The target is the SlyX protein from a Spirochaetota bacterium.

Target sequence: MQSDYSTEIQLMHLEDQINRMNLVLADQGHHIDKLTGIITSLKTRLKLLEEGSSGEGVNFDSGGPSEIHPDGGKR

Starting binder: DSEEEKEKLEELREKVEEEAEIVDVLEEAVEELAEMRDEVLEGAKELAADPNPSPASLVRIAQLRGGAAEITEALEFASENLKENRENLEELA

This is the structural model for those sequences.
């Protein structure tokens, strides 16, 4: 009888872990797609900078400041 | 119910394997971004070593430094995700 109670606690822990994993995995698909796109874009733009110094049409968006690192972080 | 516990253990194992795969992808992204940043910064440093740079060289230095800043932001994003996913794996161990 009491072993059923212990099993029920175990199932609660497993379900909690599965739910946590589902939340993480649902977010990560978007994040990995975003990273893949960023890396591909950066690779292309860097190749153009190396090969086409005559092109100079490559424009990195330096106007996107590091909001995590504001200008006050001079150190 | 032993059968239900077995099913949830199998489901959890599959999620752990998927999470481990995500960690591998993120590790590769971090490594690649770090290599790109180092390459860009080295290129900018080489151009900046010229004591009498042309206007075109100054533009190129600015472009490389802007690229390095953009890469750094992407690297921070990737590193934050990697840390989070590694912690999730450790919690399941």
């Amino acid at each position: 009888m009491q072993s059923d109670y212990s099993t029920e606690i175990q199932l609660m822990h497993l379900e909690d872990q599965i739910n946590r994993m589902n939340l993480v995995l649902a977010d990560q698909g978007h994040h990995i797609d975003k990273l893949t796109g960023i890396i591909t874009s950066l690779k292309t733009r860097l190749k153009l900078l190396e090969e086409g110094s005559s092109g100079e049409g490559v424009n990195f968006d330096s106007g996107g400041p590091s909001e995590i690192h504001p200008d006050g972080g001079k150190r | 119910d032993s059968e239900e516990e077995k099913e949830k253990l199998e489901e959890l194992r599959e999620k752990v394997e998927e999470e481990a795969e995500i960690v591998d992808v993120l590790e590769e992204a971090v490594e690649e971004l770090a290599e790109m940043r180092d390459e860009v910064l080295e290129g900018a440093k080489e151009l900046a070593a010229d004591p009498n740079p042309s206007p075109a060289s100054l533009v190129r230095i600015a472009q490389l430094r802007g690229g390095a800043a953009e890469i750094t932001e992407a690297l921070e994003f990737a590193s934050e995700n990697l840390k989070e996913n590694r912690e999730n794996l450790e919690e399941l161990a």

Every structure and binding effect here is a model's informed guess, not a measurement.

## Step 1: Ala78Met

How does swapping the binder's Ala78 for Met alter the interaction?

Result: It is predicted to weaken. Ala78, on the binder's second helix, rests against target Leu35. With methionine, the complex has no reliable predicted arrangement, perhaps because the longer side chain does not fit. The starting binder remains the working design.

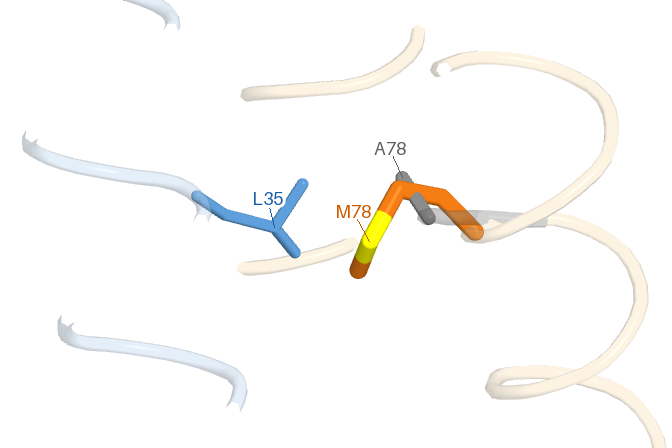
Ala78Met overlaid on the earlier pose near target Leu35, with the old side chain gray, the new one orange and target residues blue. Dashes in these pictures mark polar contacts in a single prediction; a bond that most other predictions lack is treated as absent in the text.

## Step 2: Leu12Lys

How does Leu12Lys fare against the working design?

Result: It fares better in the prediction and is kept. On the first helix, leucine packs against target Gln17 and Ile18, whereas lysine hydrogen-bonds to Gln17. A polar tip probably suits that amide, even though binder Glu19 loses touch with target Met21.

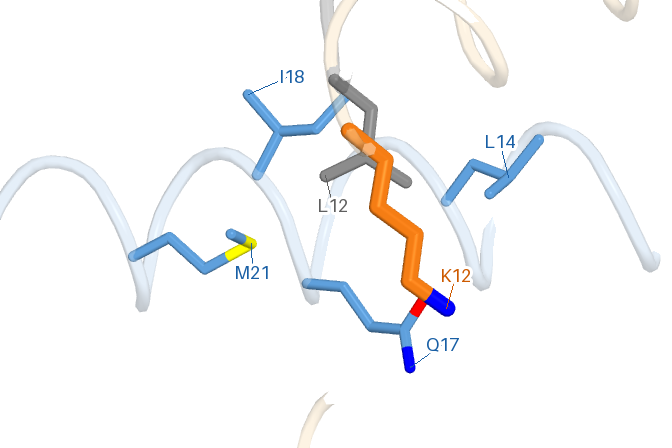
Leu12Lys beside target Gln17 and Ile18.

## Step 3: Lys15Ser

Is there any binding benefit from Lys15Ser?

Result: None. It is a large predicted liability. Lys15 lays its carbon chain against target Met21 and Leu25 and hydrogen-bonds to Asn22. Serine keeps only Met21, apparently too short to do both jobs. Binder Met36 also loses target Leu46.

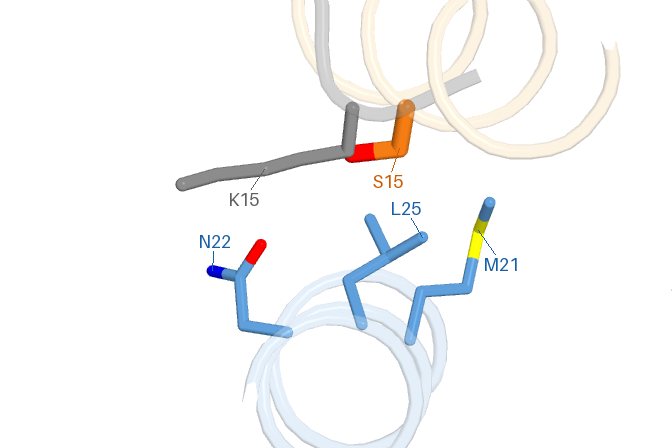
Lys15Ser with target Met21, Asn22 and Leu25.

## Step 4: Leu9Gly

What does Leu9Gly do to the interaction?

Result: The modelled interaction is diminished. Leu9 packs against target Leu14, which glycine hardly reaches. Lost hydrophobic contact is a likely cause, and glycine's flexibility may also loosen the first helix.

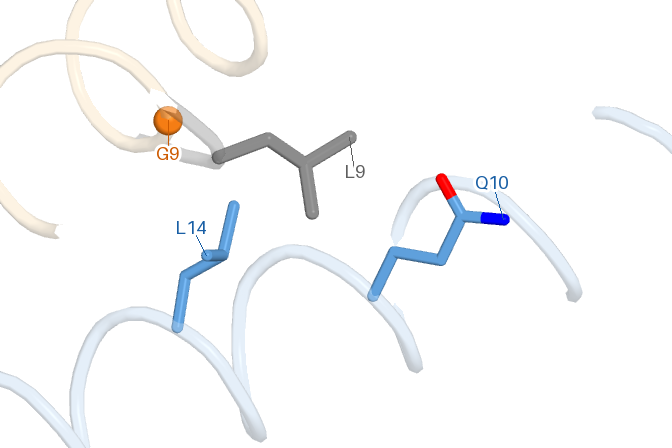
Leu9Gly near target Gln10 and Leu14.

## Step 5: Asn81Ser

How does Asn81Ser compare with the working design?

Result: It is predicted to fare worse. From the second helix, Asn81 both touches and hydrogen-bonds to target His31. Serine only grazes His31 and Gln28, suggesting that a polar group needs enough reach here. Binder Met36 again loses target Leu46.

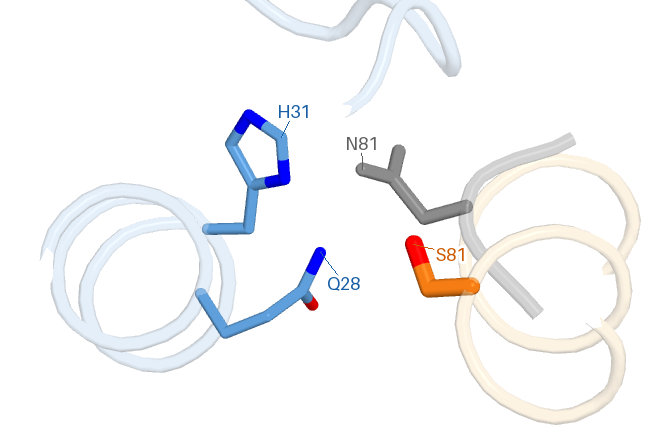
Asn81Ser facing target Gln28 and His31.

## Step 6: Lys8Leu and Leu64Tyr

Does binding gain from Lys8Leu with Leu64Tyr?

Result: Yes, there is a predicted benefit, and both swaps join the working design. Leu8 retains lysine's contacts with target Leu11, Leu14 and Ile18 and adds Glu15. A hydrophobic side chain plausibly suits this mostly greasy patch. On the second helix, Tyr64 packs against target Leu49, as leucine did. Neither swap is tested alone, so the credit belongs to the pair.

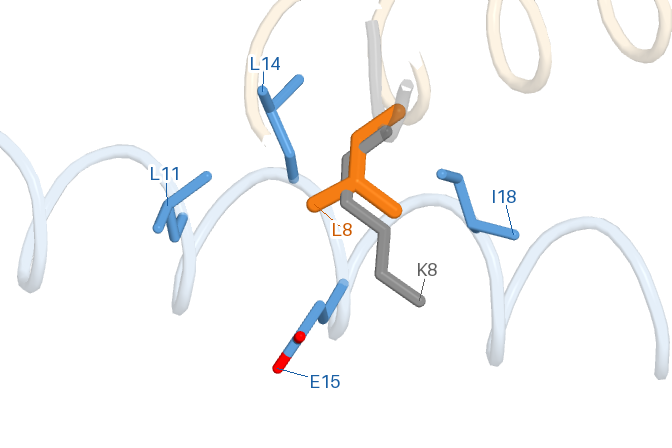
Lys8Leu among target Leu11, Leu14, Glu15 and Ile18.

## Step 7: Glu5Asp and Gly67Asp

How do Glu5Asp and Gly67Asp together change the interaction?

Result: It is expected to weaken. Asp5 keeps glutamate's contact with target Leu11. Gly67 has no lasting partner, while Asp67 touches target Leu42 and forms a salt bridge with Arg45. These gains do not explain the setback. Placing a charge beside leucine may be costly, and aspartate is a poor helix former at either position.

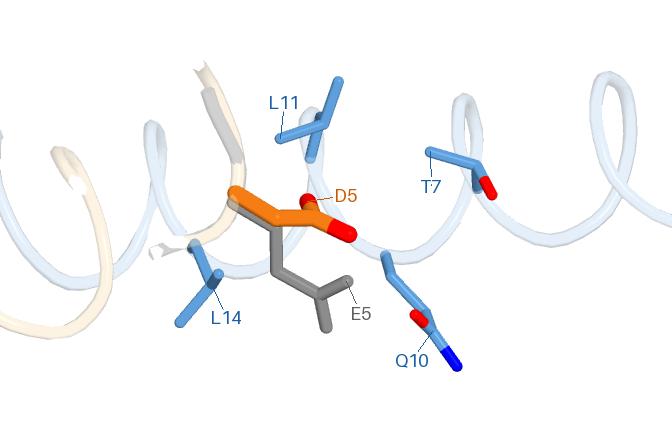
Glu5Asp near target Thr7, Gln10, Leu11 and Leu14.

## Step 8: Leu8Phe and Glu11Arg

How does the Leu8Phe and Glu11Arg variant fare?

Result: It fares worse in the model. Phe8 meets the same target residues as leucine, and Arg11 leans on target Ile18 as glutamate did. Binder Glu4 escapes a like-charge encounter with target Glu15, but binder Lys12 loses the contact it has with Ile18 in the working design. The bulkier pair may crowd this patch.

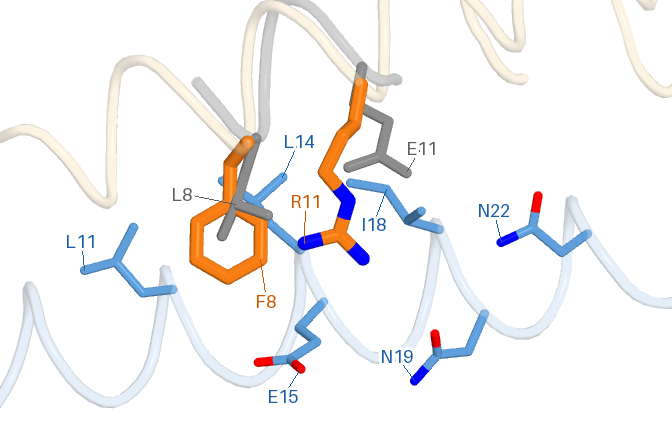
Leu8Phe and Glu11Arg around target Leu11, Leu14, Glu15 and Ile18.

## Step 9: Ala29Pro

Is anything gained with Ala29Pro?

Result: No, it is a predicted liability. Proline sits more closely against target Ile39 than alanine does, but binder Lys12 loses target Ile18. Proline cannot donate a backbone hydrogen bond, so strain in the first helix probably outweighs the closer fit.

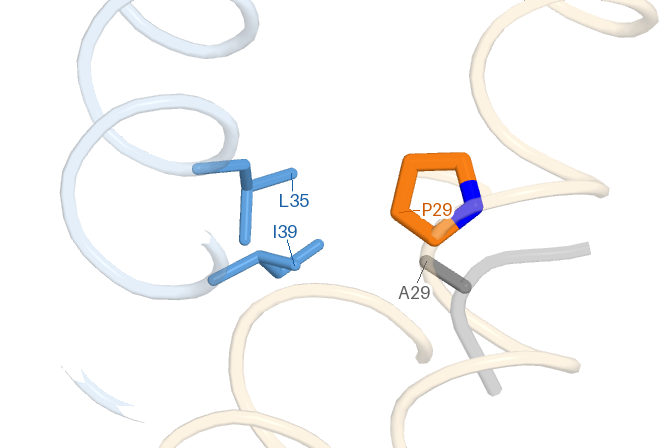
Ala29Pro beside target Leu35 and Ile39.

## Step 10: Glu32Trp

How does Glu32Trp affect the interaction?

Result: The computed interaction is diminished. Glu32 forms a salt bridge with target Lys43. Tryptophan touches Lys43 and Ile39 but cannot pair charges. Its bulk may also disturb its neighbours: binder Val25 loses target Ile32, and binder Met36 loses target Leu42 and Lys43.

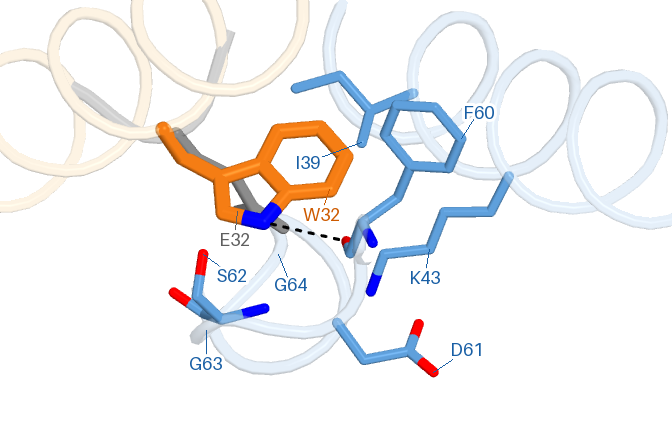
Glu32Trp near target Ile39 and Lys43, with the old binder overlaid on the new pose.

## Step 11: Glu4Asp and Phe77Ile

How does Glu4Asp with Phe77Ile measure up to the working design?

Result: It is predicted to do worse. Asp4 still touches target Leu11 and avoids the nearby negative charge of target Glu15. Phe77 lies against His31, Lys34 and Leu35 on the target helix, whereas isoleucine meets Ile68 and His69 near the target's end. Binder Asn81 also loses its hydrogen bond to His31. Those losses may matter, but the swaps cannot be judged separately.

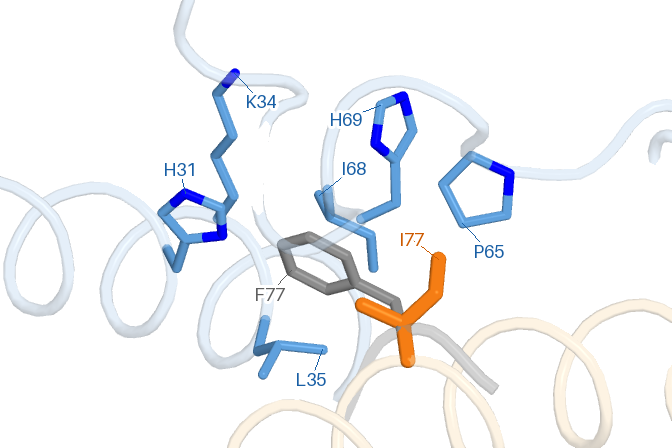
Phe77Ile with target His31, Lys34, Leu35, Ile68 and His69.

## Step 12: Tyr64Phe and Glu91Asp

Do Tyr64Phe and Glu91Asp bring a binding benefit?

Result: Neither benefit nor harm is predicted, so the working design stays. Phe64 keeps tyrosine's contact with target Leu49 and adds Glu50, suggesting that the hydroxyl is dispensable. Binder position 91 has no consistent target partner with either acid.

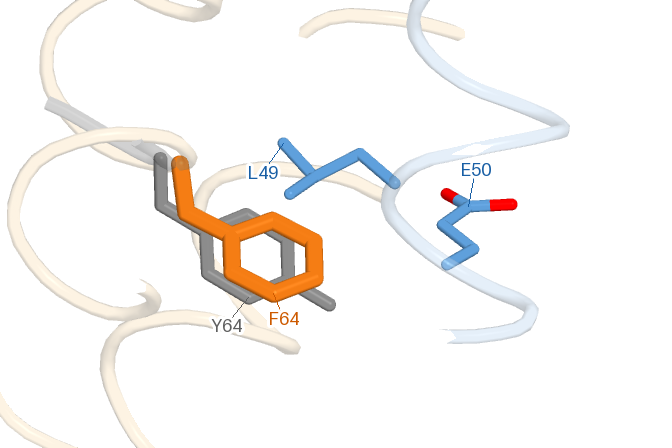
Tyr64Phe beside target Leu49 and Glu50.

## Step 13: Tyr64Thr and Phe77Met

What happens to the interaction with Tyr64Thr and Phe77Met?

Result: It weakens in the prediction. Threonine scarcely reaches target Leu49, and Met77 keeps target Leu35 but gives up His31 and Lys34. Binder Asn81 loses its bond to target His31, and binder Lys12 loses target Ile18. Thinner packing at either swapped position could be responsible.

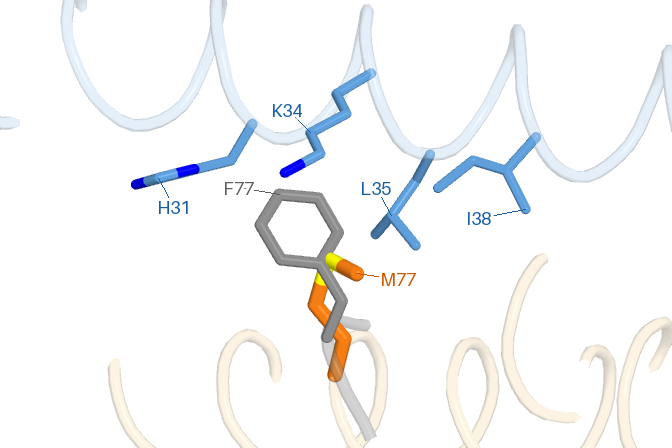
Phe77Met near target His31, Lys34 and Leu35.

## Step 14: Ile22Val and Asn88Tyr

How does Ile22Val with Asn88Tyr fare against the working design?

Result: It is predicted to fare better, and both swaps are kept. Val22 preserves isoleucine's contacts with target Gln28 and Ile32. Late in the second helix, Asn88 only brushes target Val24, while tyrosine packs against it. Covering that hydrophobic side chain with a ring is a plausible advantage, though this step tests only the pair.

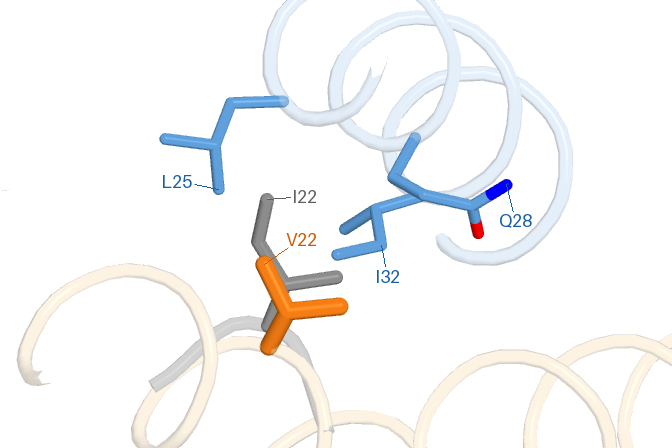
Ile22Val among target Leu25, Gln28 and Ile32.

## Step 15: Gly67Ile

Does Gly67Ile help binding?

Result: The model shows no real benefit or harm, and the swap is not kept. Glycine grazes target Phe60, and isoleucine only skims target Leu42, Arg45 and Leu49. Binder Tyr64 gains target Leu46, while binder Glu70 loses a hydrogen bond to the backbone of target Asp61. These changes may cancel.

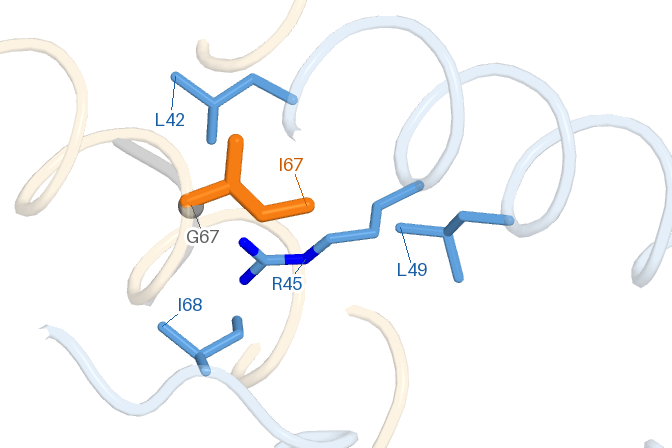
Gly67Ile near target Leu42, Arg45 and Leu49, with the old binder overlaid on the new pose.

## Step 16: Glu70Asp and Phe77Glu

How do Glu70Asp and Phe77Glu alter the interaction?

Result: They leave it about the same in the prediction, and neither is kept. Asp70 retains the salt bridge with target Arg45, shedding both the backbone bond to target Asp61 and the repulsion from its charge. Glu77 gives up phenylalanine's contacts with target His31 and Leu35, and binder Asn81 loses His31 too. The contacts do not explain why this costs so little.

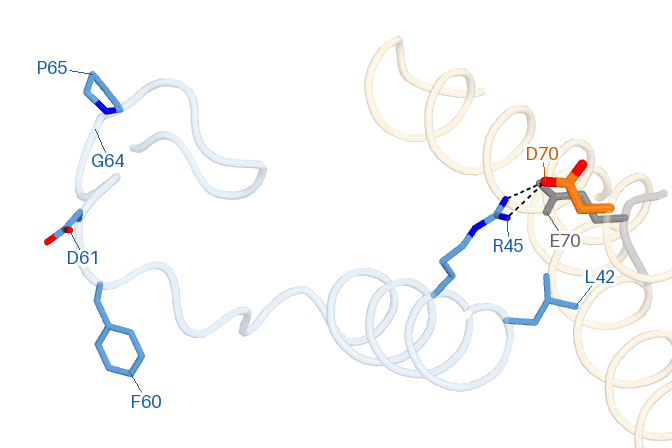
Glu70Asp near target Arg45 and Asp61.

## Step 17: Glu19Leu and Phe77Glu

How does Glu19Leu with Phe77Glu compare?

Result: It is predicted to fare about equally, so the working design is unchanged. Glu19 lightly touches target Val24 and Leu25, while leucine settles against Leu25. Glu77 again lacks a stable partner. Binder Tyr88 gains target Arg20 and Met21, and binder Glu91 forms a salt bridge with Arg20, but binder Glu70 loses its bond to target Asp61. Gains may offset losses, or Phe77 may simply be replaceable.

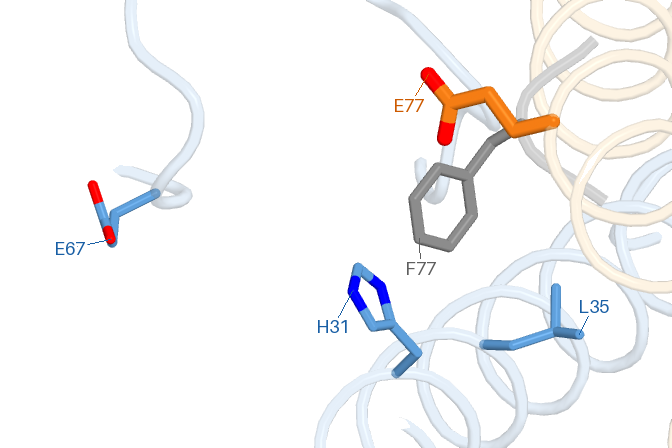
Phe77Glu with target His31, Leu35 and Glu67.

## Step 18: Val22Ile and Phe77Tyr

Is there a binding benefit from Val22Ile and Phe77Tyr?

Result: No benefit is predicted, and no harm, so neither is kept. Ile22 meets target Gln28 and Ile32 just as valine does. Tyr77 keeps target His31 and Leu35, adds Lys34 and hydrogen-bonds to His31. Meanwhile, binder Asn81 loses its hydrogen bonds to target Gln28 and His31, which may cancel the gain.

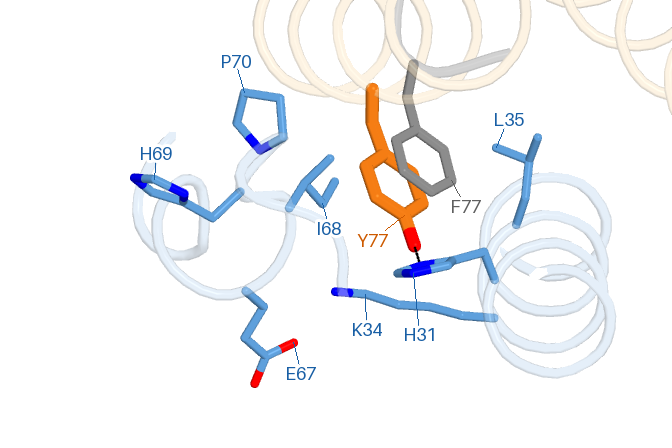
Phe77Tyr beside target His31, Lys34 and Leu35.

## What this target wants

The best design comes from step 14 and carries Lys8Leu, Leu12Lys, Ile22Val, Leu64Tyr and Asn88Tyr. It has a confidently modelled interface and is predicted to bind far better than the starting binder.

Final binder: DSEEEKELLEEKREKVEEEAEVVDVLEEAVEELAEMRDEVLEGAKELAADPNPSPASLVRIAQYRGGAAEITEALEFASENLKENREYLEELA

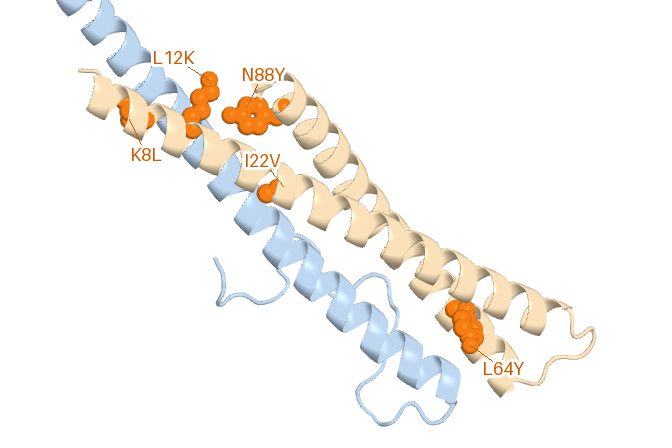
The final complex, with the target pale blue, the binder pale orange and side chains changed from the start as orange spheres.

The predictions favor two helices that cover the target's long hydrophobic stripe. On the binder's first helix, leucines at 8 and 9 cover the target patch of Leu11, Leu14 and Ile18. Valine or isoleucine at 22 meets target Ile32, and Leu33, Met36 and Val40 continue along target Ile39, Leu42 and Leu46. On the second helix, the best design places an aromatic ring at 64 against target Leu49, a small alanine at 78 against Leu35, and tyrosine at 88 against Val24.

Polar side chains are favored where they reach a partner. Binder Lys15, which bonds to target Asn22 while packing against Met21 and Leu25, is the costliest predicted loss tested. Binder Lys12 pairs with target Gln17, binder Glu32 with target Lys43, and binder Asn81 with target Gln28 and His31. Either acid at binder position 70 can reach target Arg45. Position 77 is less settled, since phenylalanine packs well but some variants replace it at no predicted cost.

The predictions argue against shortening the binder's side chains at 9, 15 or 81, adding bulk at 78, trading the charge at 32 for a large ring, or putting proline inside the first helix. An extra contact, even a salt bridge, does not by itself ensure better predicted binding.